Nanobody changes against a fungal kinase-like domain

A histidine on a helix of the target faces the nanobody, offering a ring that can both pack against side chains and form hydrogen bonds. The target is a protein kinase-like domain protein from the fungal family Cordycipitaceae, and the sequence shown may be only one domain of it. Every structure and outcome here is a computed prediction, with no experiment behind it.

Target sequence: MAYNTLPDVSSAFAAYDKCSGDALAKHLMRDLFRTHNVQGTFGLVLLHRHCLLSTGERMTAMRGAKSPAPSQLGDPAVWRVNMADGRMIPVEFALEAGEVDWRDLRLQVFVKEFLALLIEHHAHKHFGLCLYPGDGYPGHIEVTDGRSTVGLSPDEAHTLPPGDLREAAWFYSNDHLERGYKNYCFNSRQ

Starting nanobody (VHH): QVQLVETGGGLVQAGGSLRLSCAASGSISNIDDLGWFRQAPGKEREFVATIFIKNGNTYYADSVKGRFTISRDNGKNMVYLQMHSLKPEDTAIYYCAAEVPDEDNIFKDYLYWGQGTQVTVSS

In silico complex, binder last:
Amino acid sequence: MAYNTLPDVSSAFAAYDKCSGDALAKHLMRDLFRTHNVQGTFGLVLLHRHCLLSTGERMTAMRGAKSPAPSQLGDPAVWRVNMADGRMIPVEFALEAGEVDWRDLRLQVFVKEFLALLIEHHAHKHFGLCLYPGDGYPGHIEVTDGRSTVGLSPDEAHTLPPGDLREAAWFYSNDHLERGYKNYCFNSRQ
Amino acid sequence: QVQLVETGGGLVQAGGSLRLSCAASGSISNIDDLGWFRQAPGKEREFVATIFIKNGNTYYADSVKGRFTISRDNGKNMVYLQMHSLKPEDTAIYYCAAEVPDEDNIFKDYLYWGQGTQVTVSS
Repeated sequence: MAYNTLPDVSSAFAAYDKCSGDALAKHLMRDLFRTHNVQGTFGLVLLHRHCLLSTGERMTAMRGAKSPAPSQLGDPAVWRVNMADGRMIPVEFALEAGEVDWRDLRLQVFVKEFLALLIEHHAHKHFGLCLYPGDGYPGHIEVTDGRSTVGLSPDEAHTLPPGDLREAAWFYSNDHLERGYKNYCFNSRQ
Repeated sequence: QVQLVETGGGLVQAGGSLRLSCAASGSISNIDDLGWFRQAPGKEREFVATIFIKNGNTYYADSVKGRFTISRDNGKNMVYLQMHSLKPEDTAIYYCAAEVPDEDNIFKDYLYWGQGTQVTVSS
């Protein structure tokens, strides 16, 4: 199961610091996404797992949460790139997300350059692609709740106990020219 | 609001050097990073270099690595781009840029721009 190969939250945060994640996520990838005009389709995500899946499970987003679900439920929504052959490997799924045609020639060029940039920064195991959530997206904080994750809205952020709050997804929207959106991940294991 | 003013552009022969300066003013306490982009005629604006305020780390586009150096004066709100071994391909308008989180919404970022300074490298 590809999801179980992802680092846990603490390890993902440490990897971000080691691979110059700030420059990669804030500038280099923004330029790459915009050059290939994929910022309306994808975002950048810090690859991490919130639990280990059992046989026959996949991590699937269902209105407001991600949970272990039957292995045939949902469409691919988060991918890691396979360094050996450049294929996009699904790691998370969502209901009614649709299908990305990775055979599209323009996407193949983008993925090749995406992988090259990740390898240059020793980051190919730490970052992946996610679907762009759409215009007007307000952002959210991922919080582990047992084997599930819940997304807190900006208005709910004050309810968090002490912990480590880190950027974990980046969207290079152009709804306000040169503005971006991001998600956070919360780790209560201080 | 962040205001950015670039100086130091001009005409230089290939192989020459220039130093660009950017003065930042206004609400500057929340700047994440301060750096440079450039736009050549008929091309899209591209990243050149940045310095992160909190930790001082610097990053460069591949096309300028080893030739350009970004630095900051901690006692002043100034960022510098020292350019060496200039090539005709470096001819562009150079923009200072600051990335600033929204004060009220931590999920949003803004990118503020200066008006730009022209650098022309003649062969």

Residues are numbered sequentially along each chain, without an antibody numbering scheme. The histidine is the target's His27, and its helix also carries Asp22, Ala23, Lys26 and Leu28. The starting nanobody meets this helix with side chains from its framework and all three CDR loops. CDR3 also runs along a target strand, from Arg179 to Tyr184, and reaches the loops around Gly139 and Pro154. Each candidate makes one change to the incumbent, the best design so far, and is compared with it.

1. E99S, in CDR3, is predicted to bind far more weakly. The binder's Glu99 packs against the target's Lys26, and with serine there the model finds no reliable way to seat the nanobody. Serine is shorter and uncharged, so it may lose both reach and attraction to a basic part of the helix. The starting design remains the incumbent.

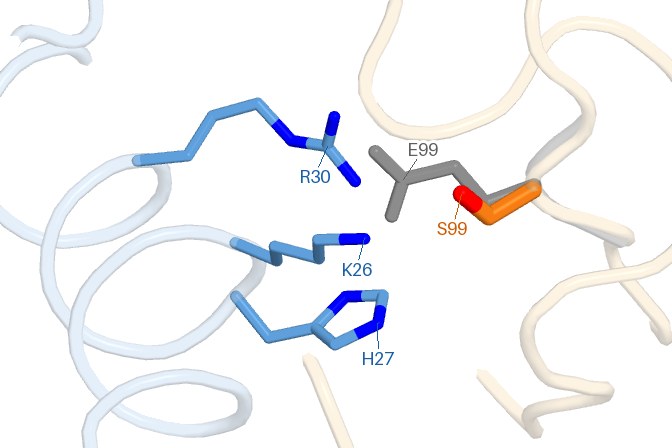
E99S laid onto the starting pose, with the old side chain in gray, the new one in orange and the target's Lys26, His27 and Arg30 in blue. The close-ups each come from a single predicted structure, whose polar contacts are dashed; the description keeps to bonds found in a majority of the models.

2. With D33E, in CDR1, the prediction is for tighter binding. The binder's Asp33 packs on the target's His27 and hydrogen bonds to it, while Glu33 keeps just the hydrogen bond. Elsewhere, framework residues gain contacts: Phe37 with the target's Leu177, and Glu44 and Arg45 with its His176. The binder's Asp32 and Phe52 let go of the target's Lys26, and its Tyr59 leaves the target's Ser20. The extra methylene may let the nanobody settle differently while still holding the histidine. This candidate becomes the incumbent.

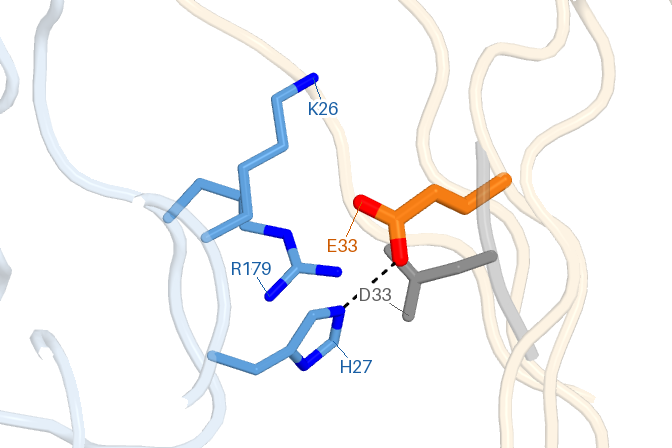
D33E with the target's Lys26, His27 and Arg179.

3. F52L, in CDR2, gives a large drop in predicted binding. In the incumbent, Phe52 lies against Asp22 on the target helix, whereas the leucine candidate has no dependable placement on the target. Leucine is still hydrophobic, which suggests that the breadth or flatness of the ring matters here. Phe52 stays.

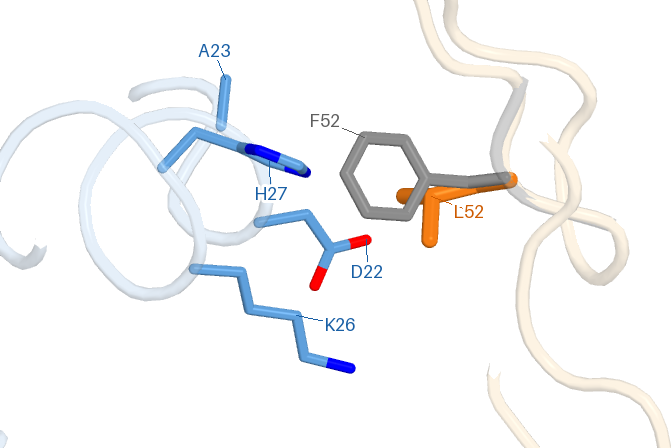
F52L laid onto the incumbent's pose, beside the target's Asp22, Ala23, Lys26 and His27.

4. The E33I candidate is expected to bind much more weakly. Glu33 of the binder hydrogen bonds to the target's His27, and with isoleucine no convincing complex emerges. A branched hydrocarbon side chain cannot make that bond, and it may leave a ring nitrogen without a partner. Glu33 is retained.

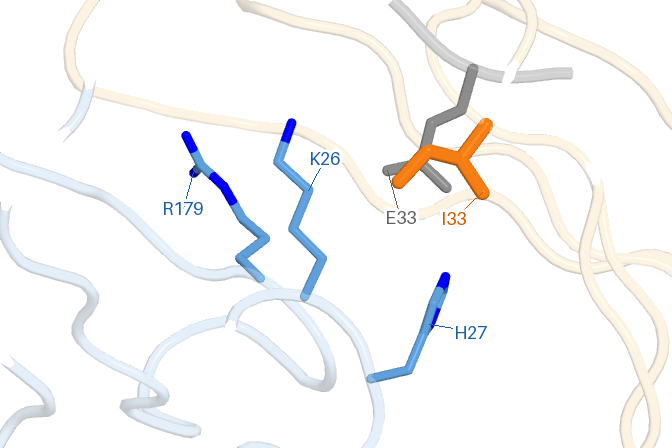
E33I with the target's Lys26, His27 and Arg179.

5. F107V, in CDR3, is predicted to bind more weakly. The binder's Phe107 rests against the target's Gly139, His140, Ile141, Ser153, Pro154 and Tyr184, and its backbone hydrogen bonds to that of Lys182. Valine keeps the backbone bond and packs on Gly139, Pro154, Lys182 and Tyr184, but no longer reaches His140, Ile141 or Ser153. It may be giving up the ring's packing without adding a polar interaction in return. The incumbent stands.

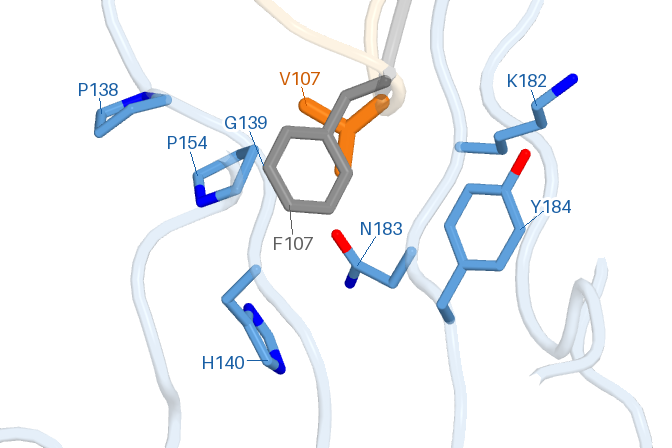
F107V among the target's Gly139, His140, Pro154, Lys182 and Tyr184.

6. Predicted binding becomes far weaker with Y59D, in CDR2. The binder's Tyr59 covers Ala23, His27 and Leu28 on the target helix, and the aspartate candidate cannot be placed with confidence. The likely cost is replacing a broad ring with a short, charged group over a largely nonpolar patch. The change is dropped.

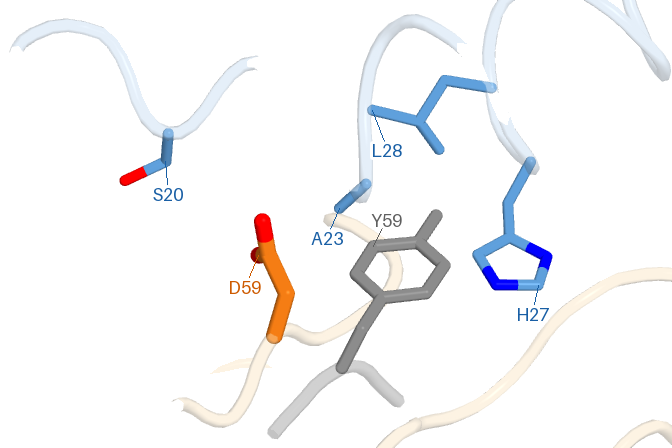
Y59D with the target's Ser20, Ala23, His27 and Leu28.

7. L111Y, in CDR3, leaves predicted binding about the same. The binder's Leu111 packs against the target's Leu177 and Arg179. Tyrosine keeps those contacts, touches Glu178 as well and hydrogen bonds to Arg179. The position evidently has room for a larger side chain, but the added contacts bring no clear benefit, perhaps because water competes for the same polar groups. The incumbent keeps Leu111.

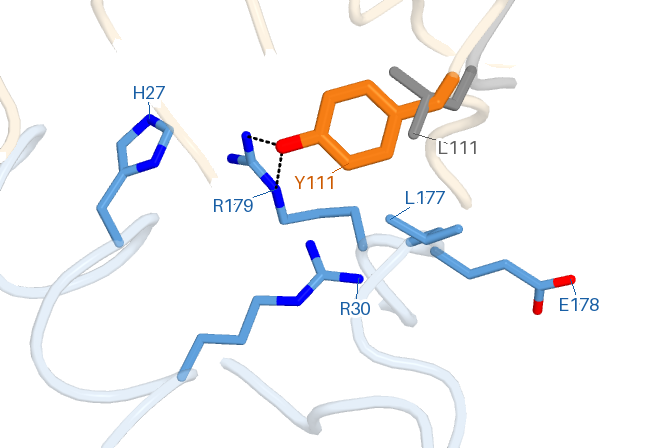
L111Y beside the target's Leu177, Glu178 and Arg179.

8. For I106Q, in CDR3, the model predicts weaker binding. The binder's Ile106 packs on the target's Tyr184 and also makes a backbone hydrogen bond with it, whereas glutamine only grazes Lys182 and Tyr184. The binder's Asn105 gains a hydrogen bond to the backbone of the target's Pro138, but the framework loses its hold on the target's His176, and Phe107 slips off the target's Ser153. A branched, nonpolar side chain seems better suited than a flexible amide to holding the loop against the tyrosine ring. Ile106 stays.

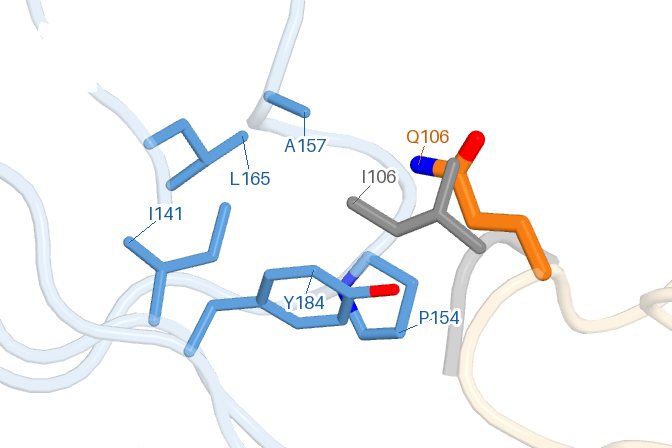
I106Q near the target's Ile141, Pro154, Leu165 and Tyr184.

9. F107Y is predicted to bind far more weakly. Tyrosine keeps the contacts of the binder's Phe107, adds packing on the target's Pro138 and hydrogen bonds to the backbone of the target's Leu152 and Ser153. The only loss seen is between the binder's Phe37 and the target's Leu177. These contacts do not explain so large a decline, though the longer side chain might strain the fit of the loop. The incumbent is unchanged.

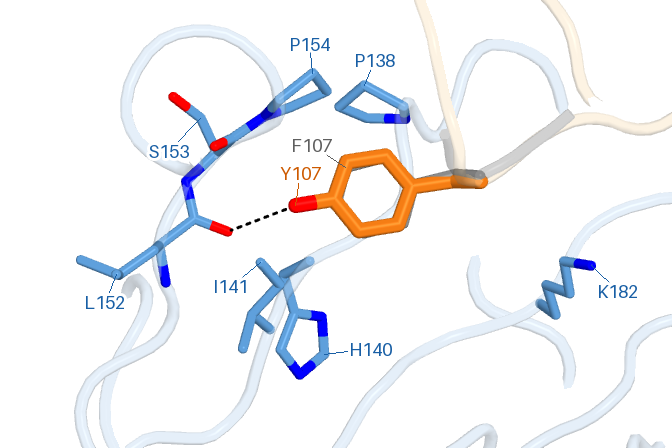
F107Y among the target's Pro138, His140, Ile141, Leu152, Ser153 and Pro154.

10. The CDR2 change K54R makes predicted binding tighter. The binder's Lys54 forms a salt bridge with the target's Asp22, and arginine bridges to both Asp22 and Asp17, though it also comes close to the target's like-charged Arg166. The binder's Phe52 now packs on the target's Ala23, Lys26 and His27 too, while the framework's Glu44 leaves the target's His176. The broad guanidinium group plausibly spans the aspartates better than a single amine can, and may help seat CDR2 on the helix. This candidate, carrying Glu33 and Arg54, is the new incumbent.

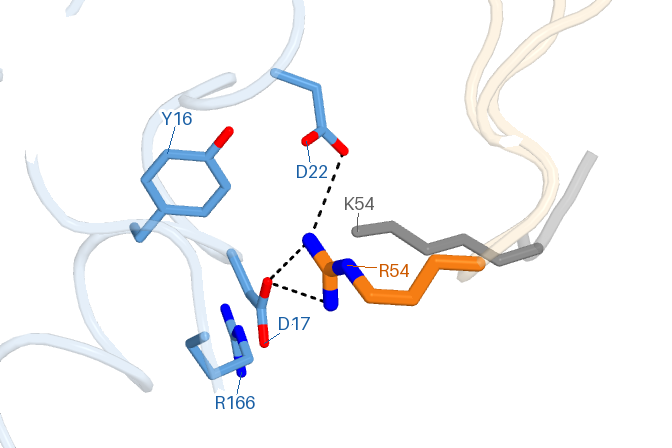
K54R with the target's Tyr16, Asp17, Asp22 and Arg166.

11. K108N, in CDR3, weakens predicted binding sharply. The binder's Lys108 makes only glancing contact with the target's Gly180 and Tyr181, and asparagine does pack on Tyr181, so the direct contacts do not account for the result. Loss of positive charge near the target's Glu178 is one possibility, and a change in loop shape is another. Lys108 is kept.

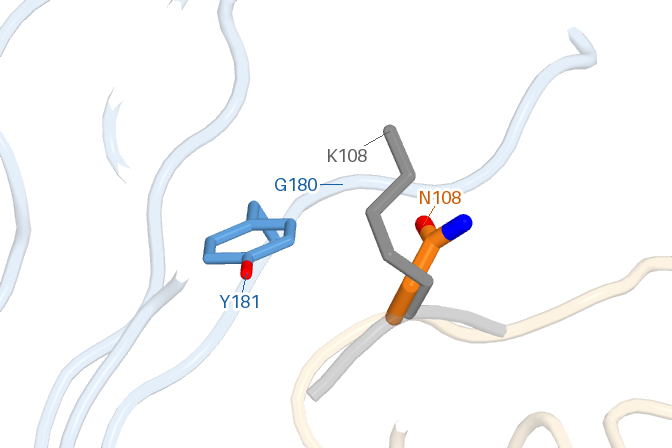
K108N beside the target's Gly180 and Tyr181.

12. With E33Y, the nanobody is predicted to bind far more weakly. Tyrosine packs on the target's His27 but does not make the hydrogen bond that Glu33 does. The binder's Thr50 picks up a hydrogen bond to His27, and its Tyr110 gains packing on the target's Arg179. Against that, the binder's Asp32 loses a salt bridge with the target's Lys182, Tyr59 comes off His27, and Glu99 stops packing on Arg179. As with isoleucine, the absent hydrogen bond from position 33 is a likely cause, and the bulky ring may also displace its neighbors. Glu33 remains.

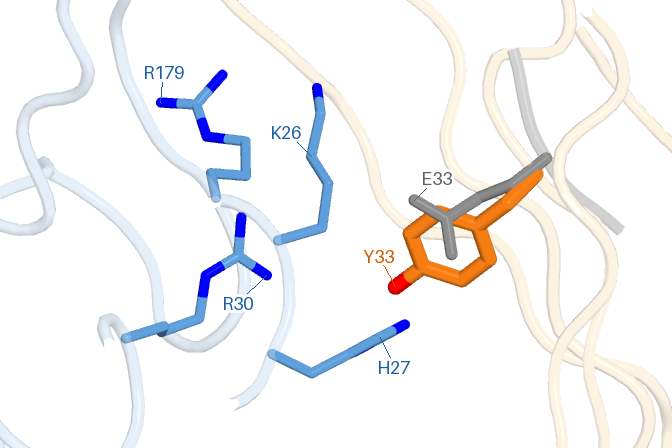
E33Y with the target's Lys26, His27, Arg30 and Arg179.

13. E33Q makes little difference to predicted binding. Glutamine keeps the hydrogen bond to the target's His27, although the binder's Asp32 loses its salt bridge with the target's Lys182 and Phe52 parts from the target's Ala23. Taken with the other residues tried at position 33, this suggests that a hydrogen-bonding group at glutamate's length matters more than negative charge. With no clear gain, the incumbent holds.

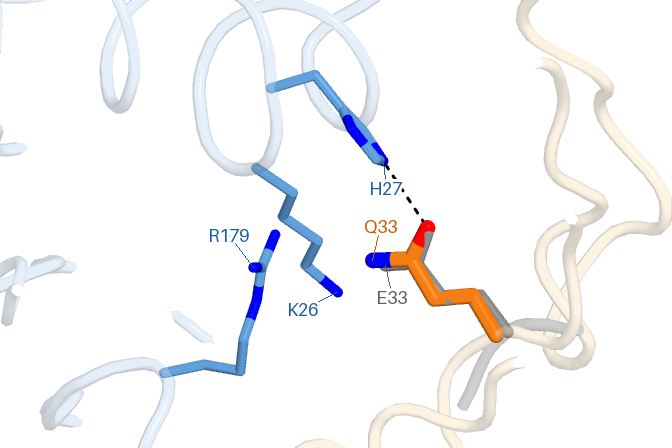
E33Q with the target's Lys26, His27 and Arg179.

14. F107S is predicted to bind more tightly. Of the target residues that the binder's Phe107 packs against, serine retains only Pro154. It keeps the backbone pairing with the target's Lys182 and adds a side-chain hydrogen bond to that residue's backbone. Nearby, the binder's Asn105 bonds to the backbone of the target's Pro138, and Ile106 gains packing on Pro154. Small size alone is an unlikely explanation, since valine fared worse than phenylalanine, albeit before Arg54 was introduced. A short hydroxyl side chain may instead secure the loop to the strand, in a way that tyrosine's distant hydroxyl cannot, while leaving its neighbors room to close in. Ser107 joins Glu33 and Arg54 in the incumbent.

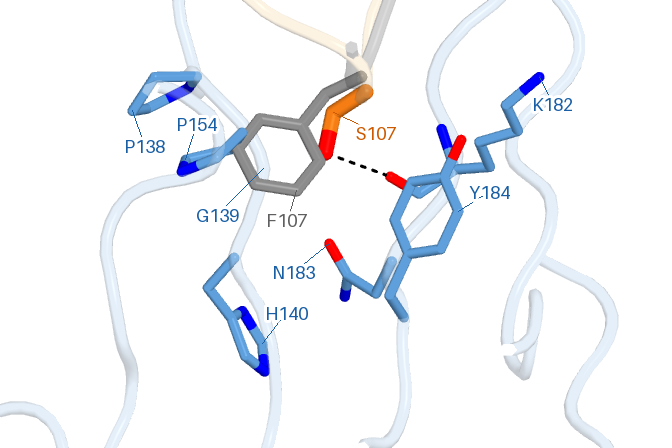
F107S among the target's Pro138, Gly139, Pro154, Lys182 and Tyr184.

15. Predicted binding is essentially unchanged by N57S, in CDR2. The binder's Asn57 has no persistent contact with the target, and serine only brushes the target's Asp22. The candidate loses the hydrogen bond from the binder's Asn55 to Asp22, along with salt bridges from Glu99 to the target's Arg30 and from Lys108 to the target's Glu178. Those losses carry no evident cost, and position 57 itself appears peripheral. Asn57 stays.

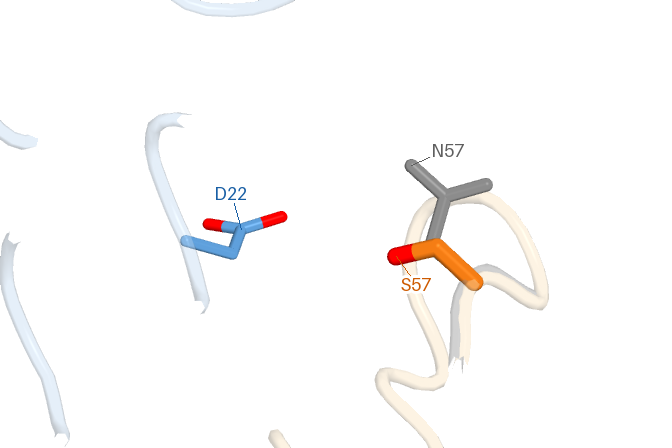
N57S beside the target's Asp22.

The best design overall is candidate 14, which combines D33E, K54R and F107S. It is predicted to bind far more tightly than the starting nanobody, and its interface is modelled with confidence.

Final nanobody: QVQLVETGGGLVQAGGSLRLSCAASGSISNIDELGWFRQAPGKEREFVATIFIRNGNTYYADSVKGRFTISRDNGKNMVYLQMHSLKPEDTAIYYCAAEVPDEDNISKDYLYWGQGTQVTVSS

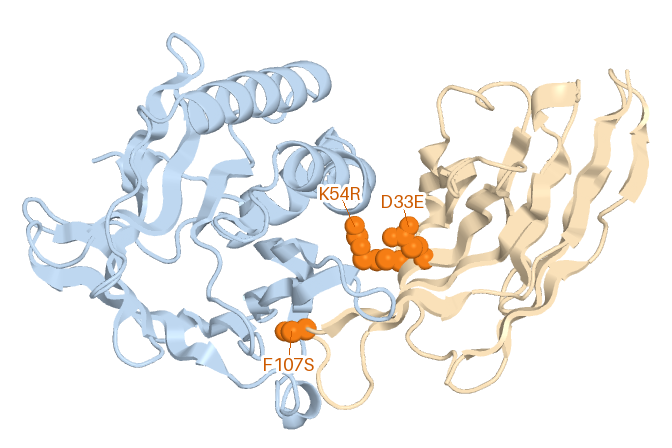
The whole final complex, with the target in pale blue, the binder in pale orange and the side chains that differ from the start as orange spheres.

On the target's helix, the predictions favor a hydrogen-bond partner for His27 at binder position 33, with glutamate and glutamine doing about equally well. They favor aromatic rings at binder positions 52 and 59, covering the target from Asp22 to Leu28, and arginine at position 54 to span the target's Asp17 and Asp22. Glutamate is preferred to serine at position 99, where in the final model it pairs with the target's Arg30 and Arg179.

Along the target's strand, the favored design pairs CDR3 backbone with target backbone through Ser107, Asp109 and Leu111, and Asp109 adds a salt bridge to the target's Lys182. The predictions prefer a nonpolar isoleucine at binder position 106 against the target's Pro154 and Tyr184, and a small hydroxyl side chain at 107. They also prefer lysine at 108, which in the final model reaches the target's Glu178. Positions 57 and 111 each tolerate the one alternative tried.

The predictions argue against isoleucine or tyrosine at binder position 33, removing the rings at 52 or 59, shortening and neutralizing 99 or 108, glutamine at 106, and valine or tyrosine at 107. Extra contacts alone are a poor guide at this site, since tyrosine adds them at both 107 and 111 without improving predicted binding.